Scientist: The target is an SCP2 domain-containing protein from Anaerolinea, possibly a single domain of it: MQVQSEKFWRVEEIMQEPEKNQITQILLQAFQPEKAGGIKAVIQVELSGMNGGNYYLRIENGHLEGGEGRVEKPHLTLVSDMQTLMDILQKKSDPMNAFFQGRLQVKGDMGLAMKLIQVFKNPWS

The starting nanobody is: QVQLQESGGGLVQAGGSLRLSCAASGRTSSNPVRGWFRQAPGTEREFVAAIHSLDEITYYADSVKGRFTISIDKAKNTVYLQMNSLKPEDTAVYYCAATGPISDGDYKAYWGQGTQVTVSS

Here is the predicted structure of the unmutated complex.
Amino acid sequence: MQVQSEKFWRVEEIMQEPEKNQITQILLQAFQPEKAGGIKAVIQVELSGMNGGNYYLRIENGHLEGGEGRVEKPHLTLVSDMQTLMDILQKKSDPMNAFFQGRLQVKGDMGLAMKLIQVFKNPWS
Amino acid sequence: QVQLQESGGGLVQAGGSLRLSCAASGRTSSNPVRGWFRQAPGTEREFVAAIHSLDEITYYADSVKGRFTISIDKAKNTVYLQMNSLKPEDTAVYYCAATGPISDGDYKAYWGQGTQVTVSS
Repeated sequence: MQVQSEKFWRVEEIMQEPEKNQITQILLQAFQPEKAGGIKAVIQVELSGMNGGNYYLRIENGHLEGGEGRVEKPHLTLVSDMQTLMDILQKKSDPMNAFFQGRLQVKGDMGLAMKLIQVFKNPWS
Repeated sequence: QVQLQESGGGLVQAGGSLRLSCAASGRTSSNPVRGWFRQAPGTEREFVAAIHSLDEITYYADSVKGRFTISIDKAKNTVYLQMNSLKPEDTAVYYCAATGPISDGDYKAYWGQGTQVTVSS
């Protein structure tokens, strides 16, 4: 039985043919448990274009779980291309800029979406 | 479907204050996020502040945090931007923005026409 070690992904590696769960690992590394208090939610992330995919996040009690796939009734769905997600995580693009410019779609609980902005930091800094 | 009208811009000395207003009319029943953006000549439009209309959670750009305050008067369907300790770098056309639904819980941005703020040194 092979135990997978945690990998630290560079942005260039993500933009290629990603391995399974690397988006989830990046989001886990970005996650700030101390800022997620009071959040209990399931978030669907849909990344369009080449090397995209569907990912889910579950936040509860300051913990983040995630994986590949779709969930039936997410509280929030975030839709963007991979570059927009990476730009937001790297703090190269403000998520409010991305949303109002149409590069990030938000479906569902907009209040939750605004709370999430401060829950994730730049995972490469 | 929603129309946004900014007011309150003008000329002010550095260190001064202004309050911008953004009145919404037309189809206003589902605008969960209201915000302010600004654009200086030769730059891209940049985010300034946002407020969730129901629970009033706010979010600010780092460059204005502590100096600007966004608020909403739900009865008047009007959003305000209180700008204190103004600097020449705050000179820009300020645009208000609102989200409105398009389908299936999806949203799009609506923009006002803009109001000029000029901060002289």

Where is the site?

Colleague: On a mostly helical surface between target Asp94 and Gln118. All structures and binding effects here are computed, not measured. Numbering is sequential along each chain, without an antibody scheme. Each step mutates the baseline, the best binder so far.

Scientist: Would Ala50 to Ile, His52 to Ser, Asp55 to Thr and Asp106 to Glu make a stronger or weaker candidate?

Colleague: Far weaker, the prediction suggests. In CDR2, Ile50 adds contact with target Met114, but little Ser52 loses histidine's hydrogen bond to the target Gly111 backbone. Thr55 stays unengaged, and CDR3's Glu106 still meets target Lys107. No single mutation can be blamed.

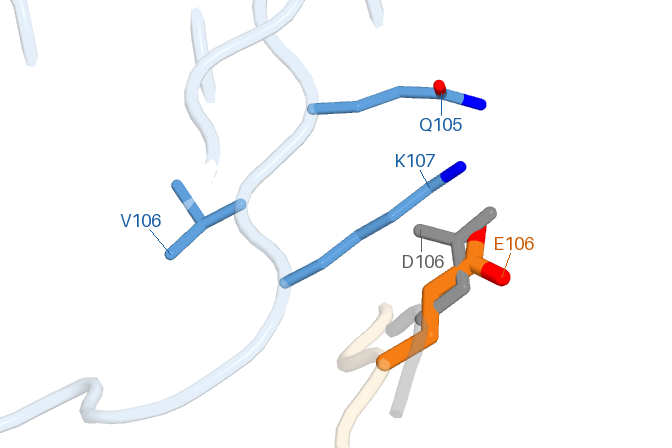
Asp106 to Glu near target Lys107, with the old side chain gray, the new orange and target residues blue. In every panel, a dashed line is a polar contact in that particular model; the discussion ignores those that don't recur across predictions.

Scientist: Are His52 to Asp, Thr58 to Ile, Tyr59 to His and Tyr107 to Leu favourable or unfavourable?

Colleague: Unfavourable, as modelled. Asp52 only grazes target Gly111 and Met114, and CDR3's Leu107 loses target Met110. His59 preserves tyrosine's hydrogen bond to target Asp94, and Ile58 gains a backbone bond to target Gln118, apparently without compensating.

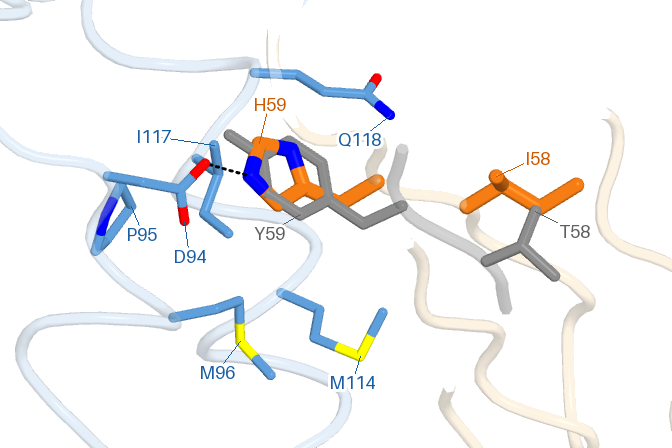
Tyr59 to His and Thr58 to Ile near target Asp94 and Gln118.

Scientist: With Ala50 to Tyr and Ala109 to Thr, is it stronger or weaker than the baseline?

Colleague: Predicted to be far weaker. No reliable binding arrangement emerges. The alanines lie against target Met96 and Phe100, respectively, so a ring at 50 might crowd the interface, but that is inference.

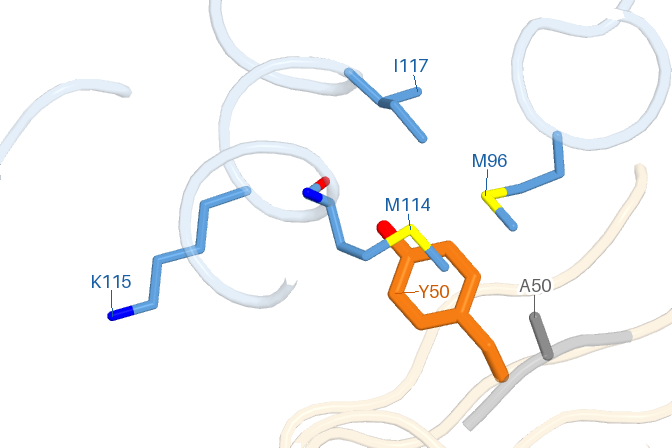
Ala50 to Tyr near target Met96 and Met114.

Scientist: How would you categorise His52 to Asp with Asp106 to Leu?

Colleague: Affinity-reducing, by prediction. Leu106 keeps the contact with target Lys107, though without a complementary charge. Asp52 again gives up histidine's hydrogen bond and close packing, perhaps being too short and polar beside target Met114.

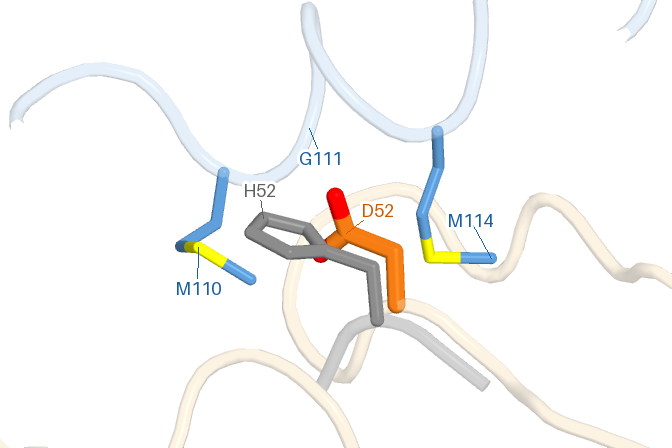
His52 to Asp near target Gly111 and Met114.

Scientist: Do Val33 to Tyr and Asp55 to Glu make a better or worse binder?

Colleague: A much worse one, computationally. CDR1's Val33 nestles among target Phe100, Met110 and Met114. Tyrosine keeps only Met110 of those, adds target Phe99, and the binder shifts, suggesting too much bulk. Position 55 still has no lasting contact.

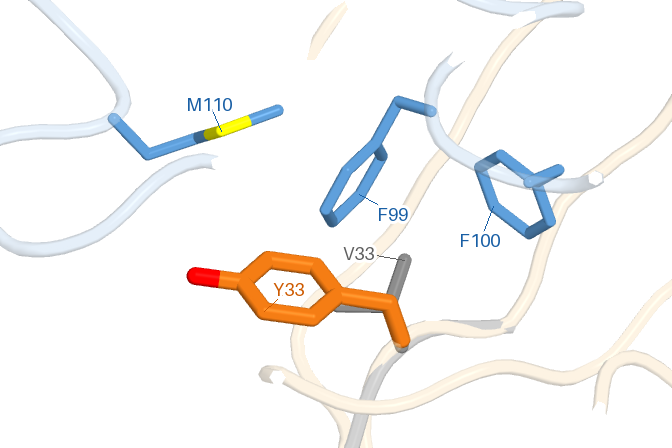
Val33 to Tyr near target Phe99, Phe100 and Met110, with the old binder laid onto the new pose.

Scientist: Would Val33 to His, Ala50 to Pro, Ile51 to Trp and His52 to Phe give a stronger or weaker candidate?

Colleague: Far weaker, it seems from the prediction. The binder has no dependable placement, so there are no new contacts to read. Proline might distort the strand leading into CDR2, or the larger rings might not fit.

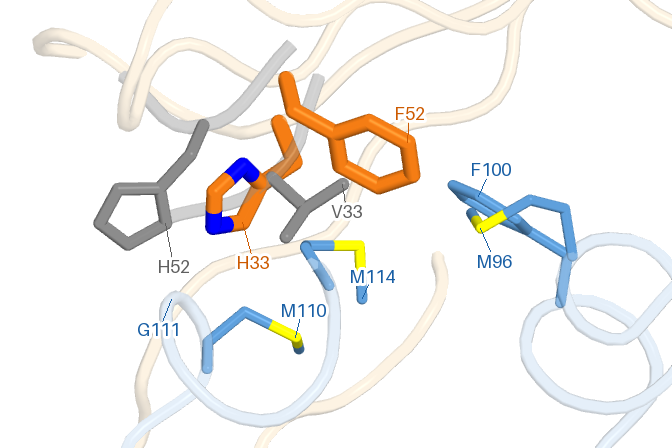
His52 to Phe and Val33 to His near target Phe100, Met110 and Met114.

Scientist: Are Val33 to Ile and His52 to Tyr favourable or unfavourable?

Colleague: Predicted favourable, and they become the baseline. Ile33 keeps valine's partners and reaches target Phe99, plausibly filling the hydrophobic patch better. Tyr52 rests on target Met110 and Gly111 without histidine's hydrogen bond, so that bond appears dispensable.

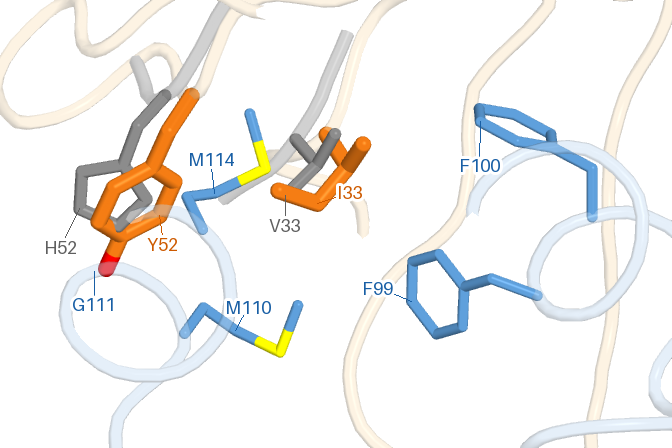
Val33 to Ile and His52 to Tyr near target Phe99, Met110 and Gly111.

Scientist: Is Ile51 to Lys with Tyr59 to Phe stronger or weaker than that baseline?

Colleague: Weaker, as computed. Without its hydroxyl, Phe59 loses the hydrogen bond to target Asp94 and the packing against target Pro95 and Met96, lying instead along target Met114, Ile117 and Gln118. Position 51 contributes little contact either way, though lysine could unsettle the fold.

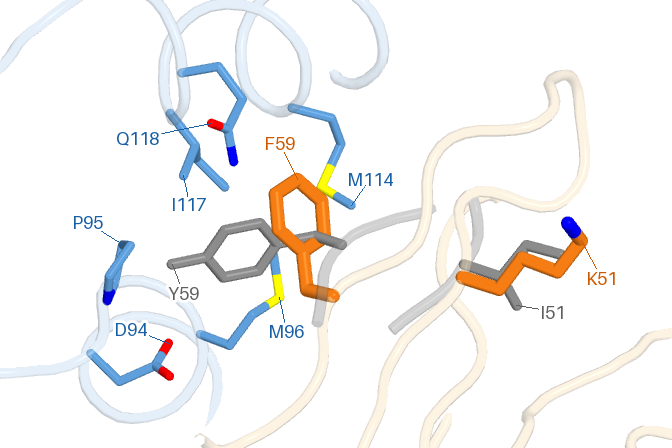
Tyr59 to Phe and Ile51 to Lys near target Asp94, Met114 and Ile117.

Scientist: Which category fits Asp55 to Asn with Tyr107 to Phe?

Colleague: Affinity-neutral in the predictions, so the baseline stays. Phe107 gives up hydrogen bonds to the backbone of target Phe99 and Phe100 but packs against both, suggesting the hydroxyl is optional. Asn55, like aspartate, just brushes target Gly111.

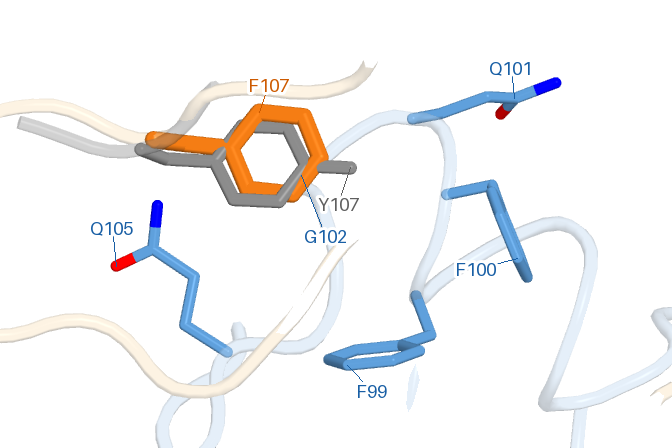
Tyr107 to Phe near target Phe99 and Phe100.

Scientist: Do Tyr52 to Glu and Asp55 to Glu leave a better or worse binder?

Colleague: A better one, by prediction, and both carry forward. Glu52 retains target Met110 and Gly111 and adds Met114, presumably using its methylene groups. Glu55, longer than aspartate, forms a salt bridge with target Lys115, although it also approaches the like charge of target Asp109.

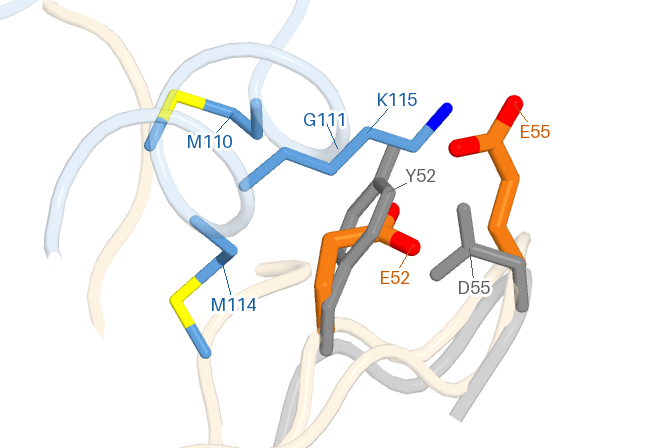
Tyr52 to Glu and Asp55 to Glu near target Met114 and Lys115.

Scientist: Would Glu52 to Asn and Pro101 to Arg make a stronger or weaker candidate?

Colleague: Much weaker, the modelling suggests. Both positions lose their packing against target Met110. The shorter Asn52 hardly reaches the surface, and CDR3's Arg101 finds no stable partner. Binder Ile33 also loses target Phe99 and Phe100.

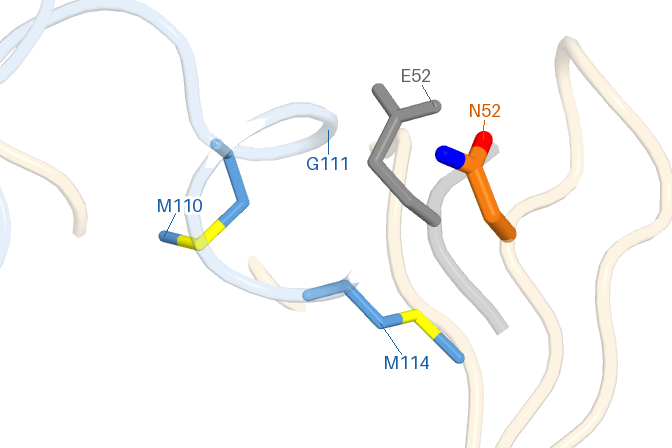
Glu52 to Asn near target Met110, Gly111 and Met114.

Scientist: Is Glu52 to Tyr with Ala109 to Phe favourable or unfavourable?

Colleague: Neither; it is predicted to be neutral and isn't kept. Tyr52 covers the same target residues as glutamate. Phe109 engages target Phe99 and Phe100, which alanine scarcely reaches, but binder Ile33 loses both, perhaps cancelling the gain.

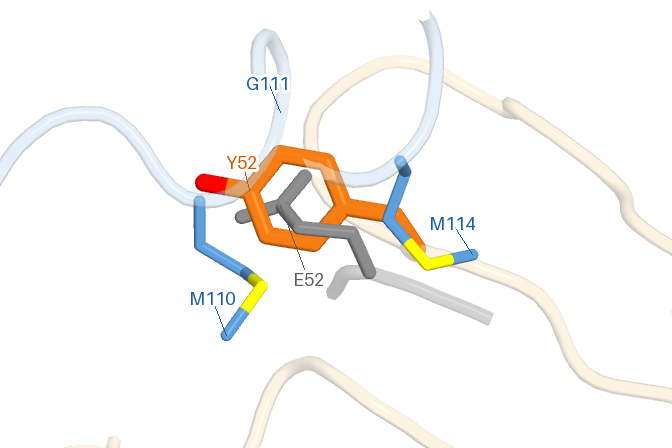
Glu52 to Tyr near target Met110, Gly111 and Met114.

Scientist: Do Thr99 to Ala, Gly100 to Gln, Pro101 to Tyr and Ala109 to Phe give a stronger or weaker binder than the baseline?

Colleague: Stronger, as modelled, and this becomes the baseline. Phe109 and Ala99 both sit against target Phe99 and Phe100, while Gln100 and Tyr101 make no lasting contact. The smaller Ala99 may leave room for the new ring, but these CDR3 mutations share the credit.

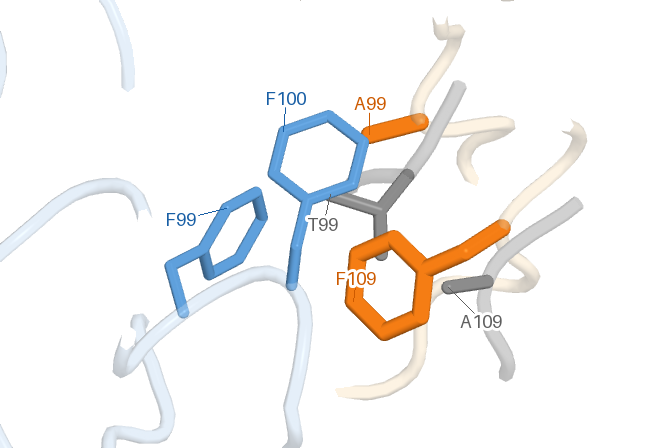
Thr99 to Ala and Ala109 to Phe near target Phe99 and Phe100.

Scientist: How would you categorise Glu55 to Asp, Tyr101 to Glu, Tyr107 to Ile and Phe109 to His?

Colleague: Affinity-reducing, by prediction. Ile107 and His109 keep their predecessors' partners, and His109 even adds a hydrogen bond to the target Phe99 backbone. Positions 55 and 101 have little to lose. Binder Thr58 and Tyr59 lose target Gln118, but the contacts offer no clear explanation.

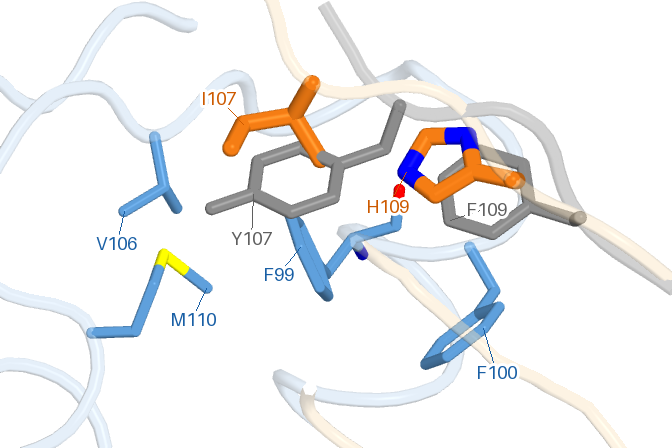
Tyr107 to Ile and Phe109 to His near target Phe99, Phe100 and Met110.

Scientist: Do Asp104 to Asn and Tyr107 to Leu make it better or worse?

Colleague: Neither; predicted binding stays comparable, and the baseline stands. Leu107 holds target Phe99 and Met110, so a ring seems unnecessary there. Asn104 drops aspartate's contacts with target Lys107 and Gly108, apparently at little cost.

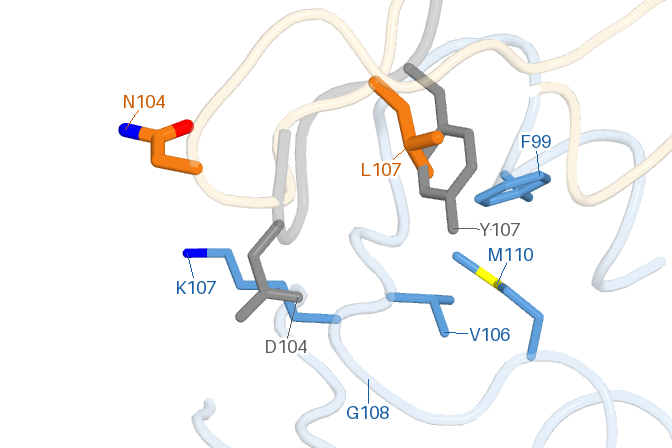
Tyr107 to Leu and Asp104 to Asn near target Phe99, Lys107 and Met110.

Scientist: Would Tyr59 to Asn with Tyr107 to Ile be a stronger or weaker candidate?

Colleague: Weaker, going by the prediction. Asn59 retains only target Ile117, losing Asp94, Met96 and Gln118, probably for lack of tyrosine's reach and broad face. Ile107 also lets go of target Met110.

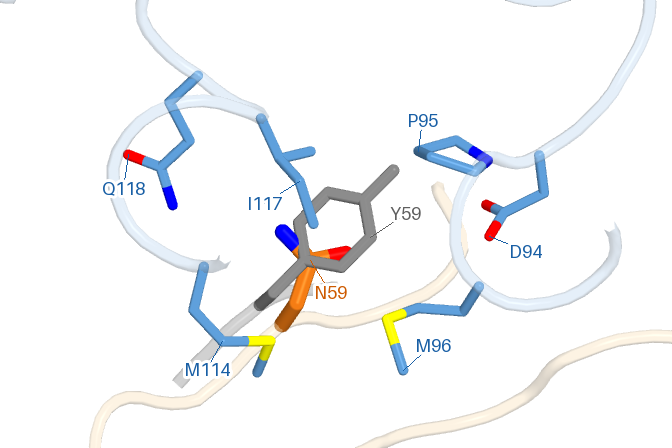
Tyr59 to Asn near target Asp94, Met96 and Ile117.

Scientist: Are Ile33 to Tyr, Glu55 to Trp, Ala98 to Tyr and Ala99 to Leu favourable or unfavourable?

Colleague: Strongly unfavourable, as computed. No trustworthy complex forms. Every mutation adds bulk, and positions 33 and 99 already lie against target Phe100, so crowding is plausible.

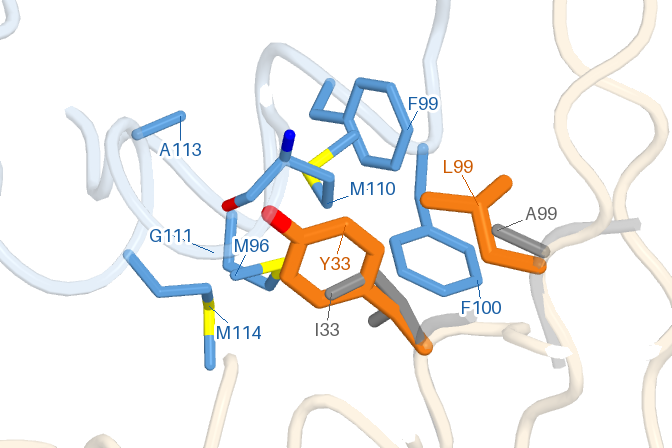
Ile33 to Tyr and Ala99 to Leu near target Phe99 and Phe100, with the variant laid onto the earlier design's pose.

Scientist: Which design is best overall?

Colleague: The one carrying Ile33, Glu52, Glu55, Ala99, Gln100, Tyr101 and Phe109. It has a confidently modelled interface and is predicted to bind far better than the start: QVQLQESGGGLVQAGGSLRLSCAASGRTSSNPIRGWFRQAPGTEREFVAAIESLEEITYYADSVKGRFTISIDKAKNTVYLQMNSLKPEDTAVYYCAAAQYISDGDYKFYWGQGTQVTVSS

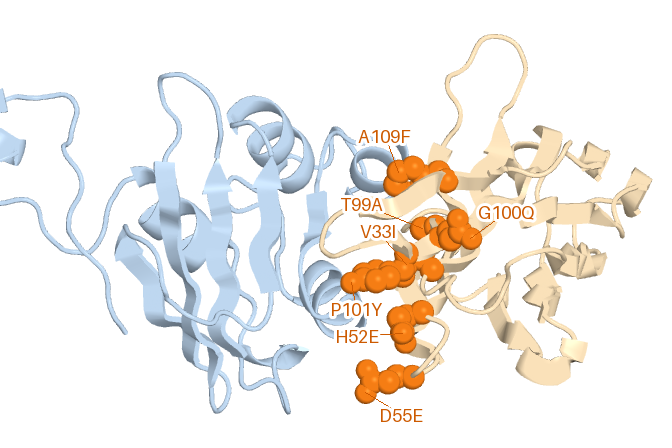
The final complex, target pale blue and binder pale orange, with side chains that differ from the start as orange spheres.

Scientist: What does this target want from a binder?

Colleague: The predictions favour close hydrophobic packing over target Met96, Phe99, Phe100, Met110 and Met114. Binder framework residues Phe37, Phe47 and Trp111 supply part of it throughout. Around them, the preference is for isoleucine at 33, alanine at 50, and alanine at 99 with phenylalanine at 109. Position 107 accepts tyrosine, phenylalanine or leucine.

Glutamate or tyrosine suits binder position 52, and Tyr59 combines packing with a hydrogen bond to target Asp94. Glu55 can reach target Lys115, though that contact is faint in the final design.

The predictions argue against rings at 33, replacing Ala50 or Tyr59, and short polar residues at 52. Because every step combines mutations, these preferences remain inferences.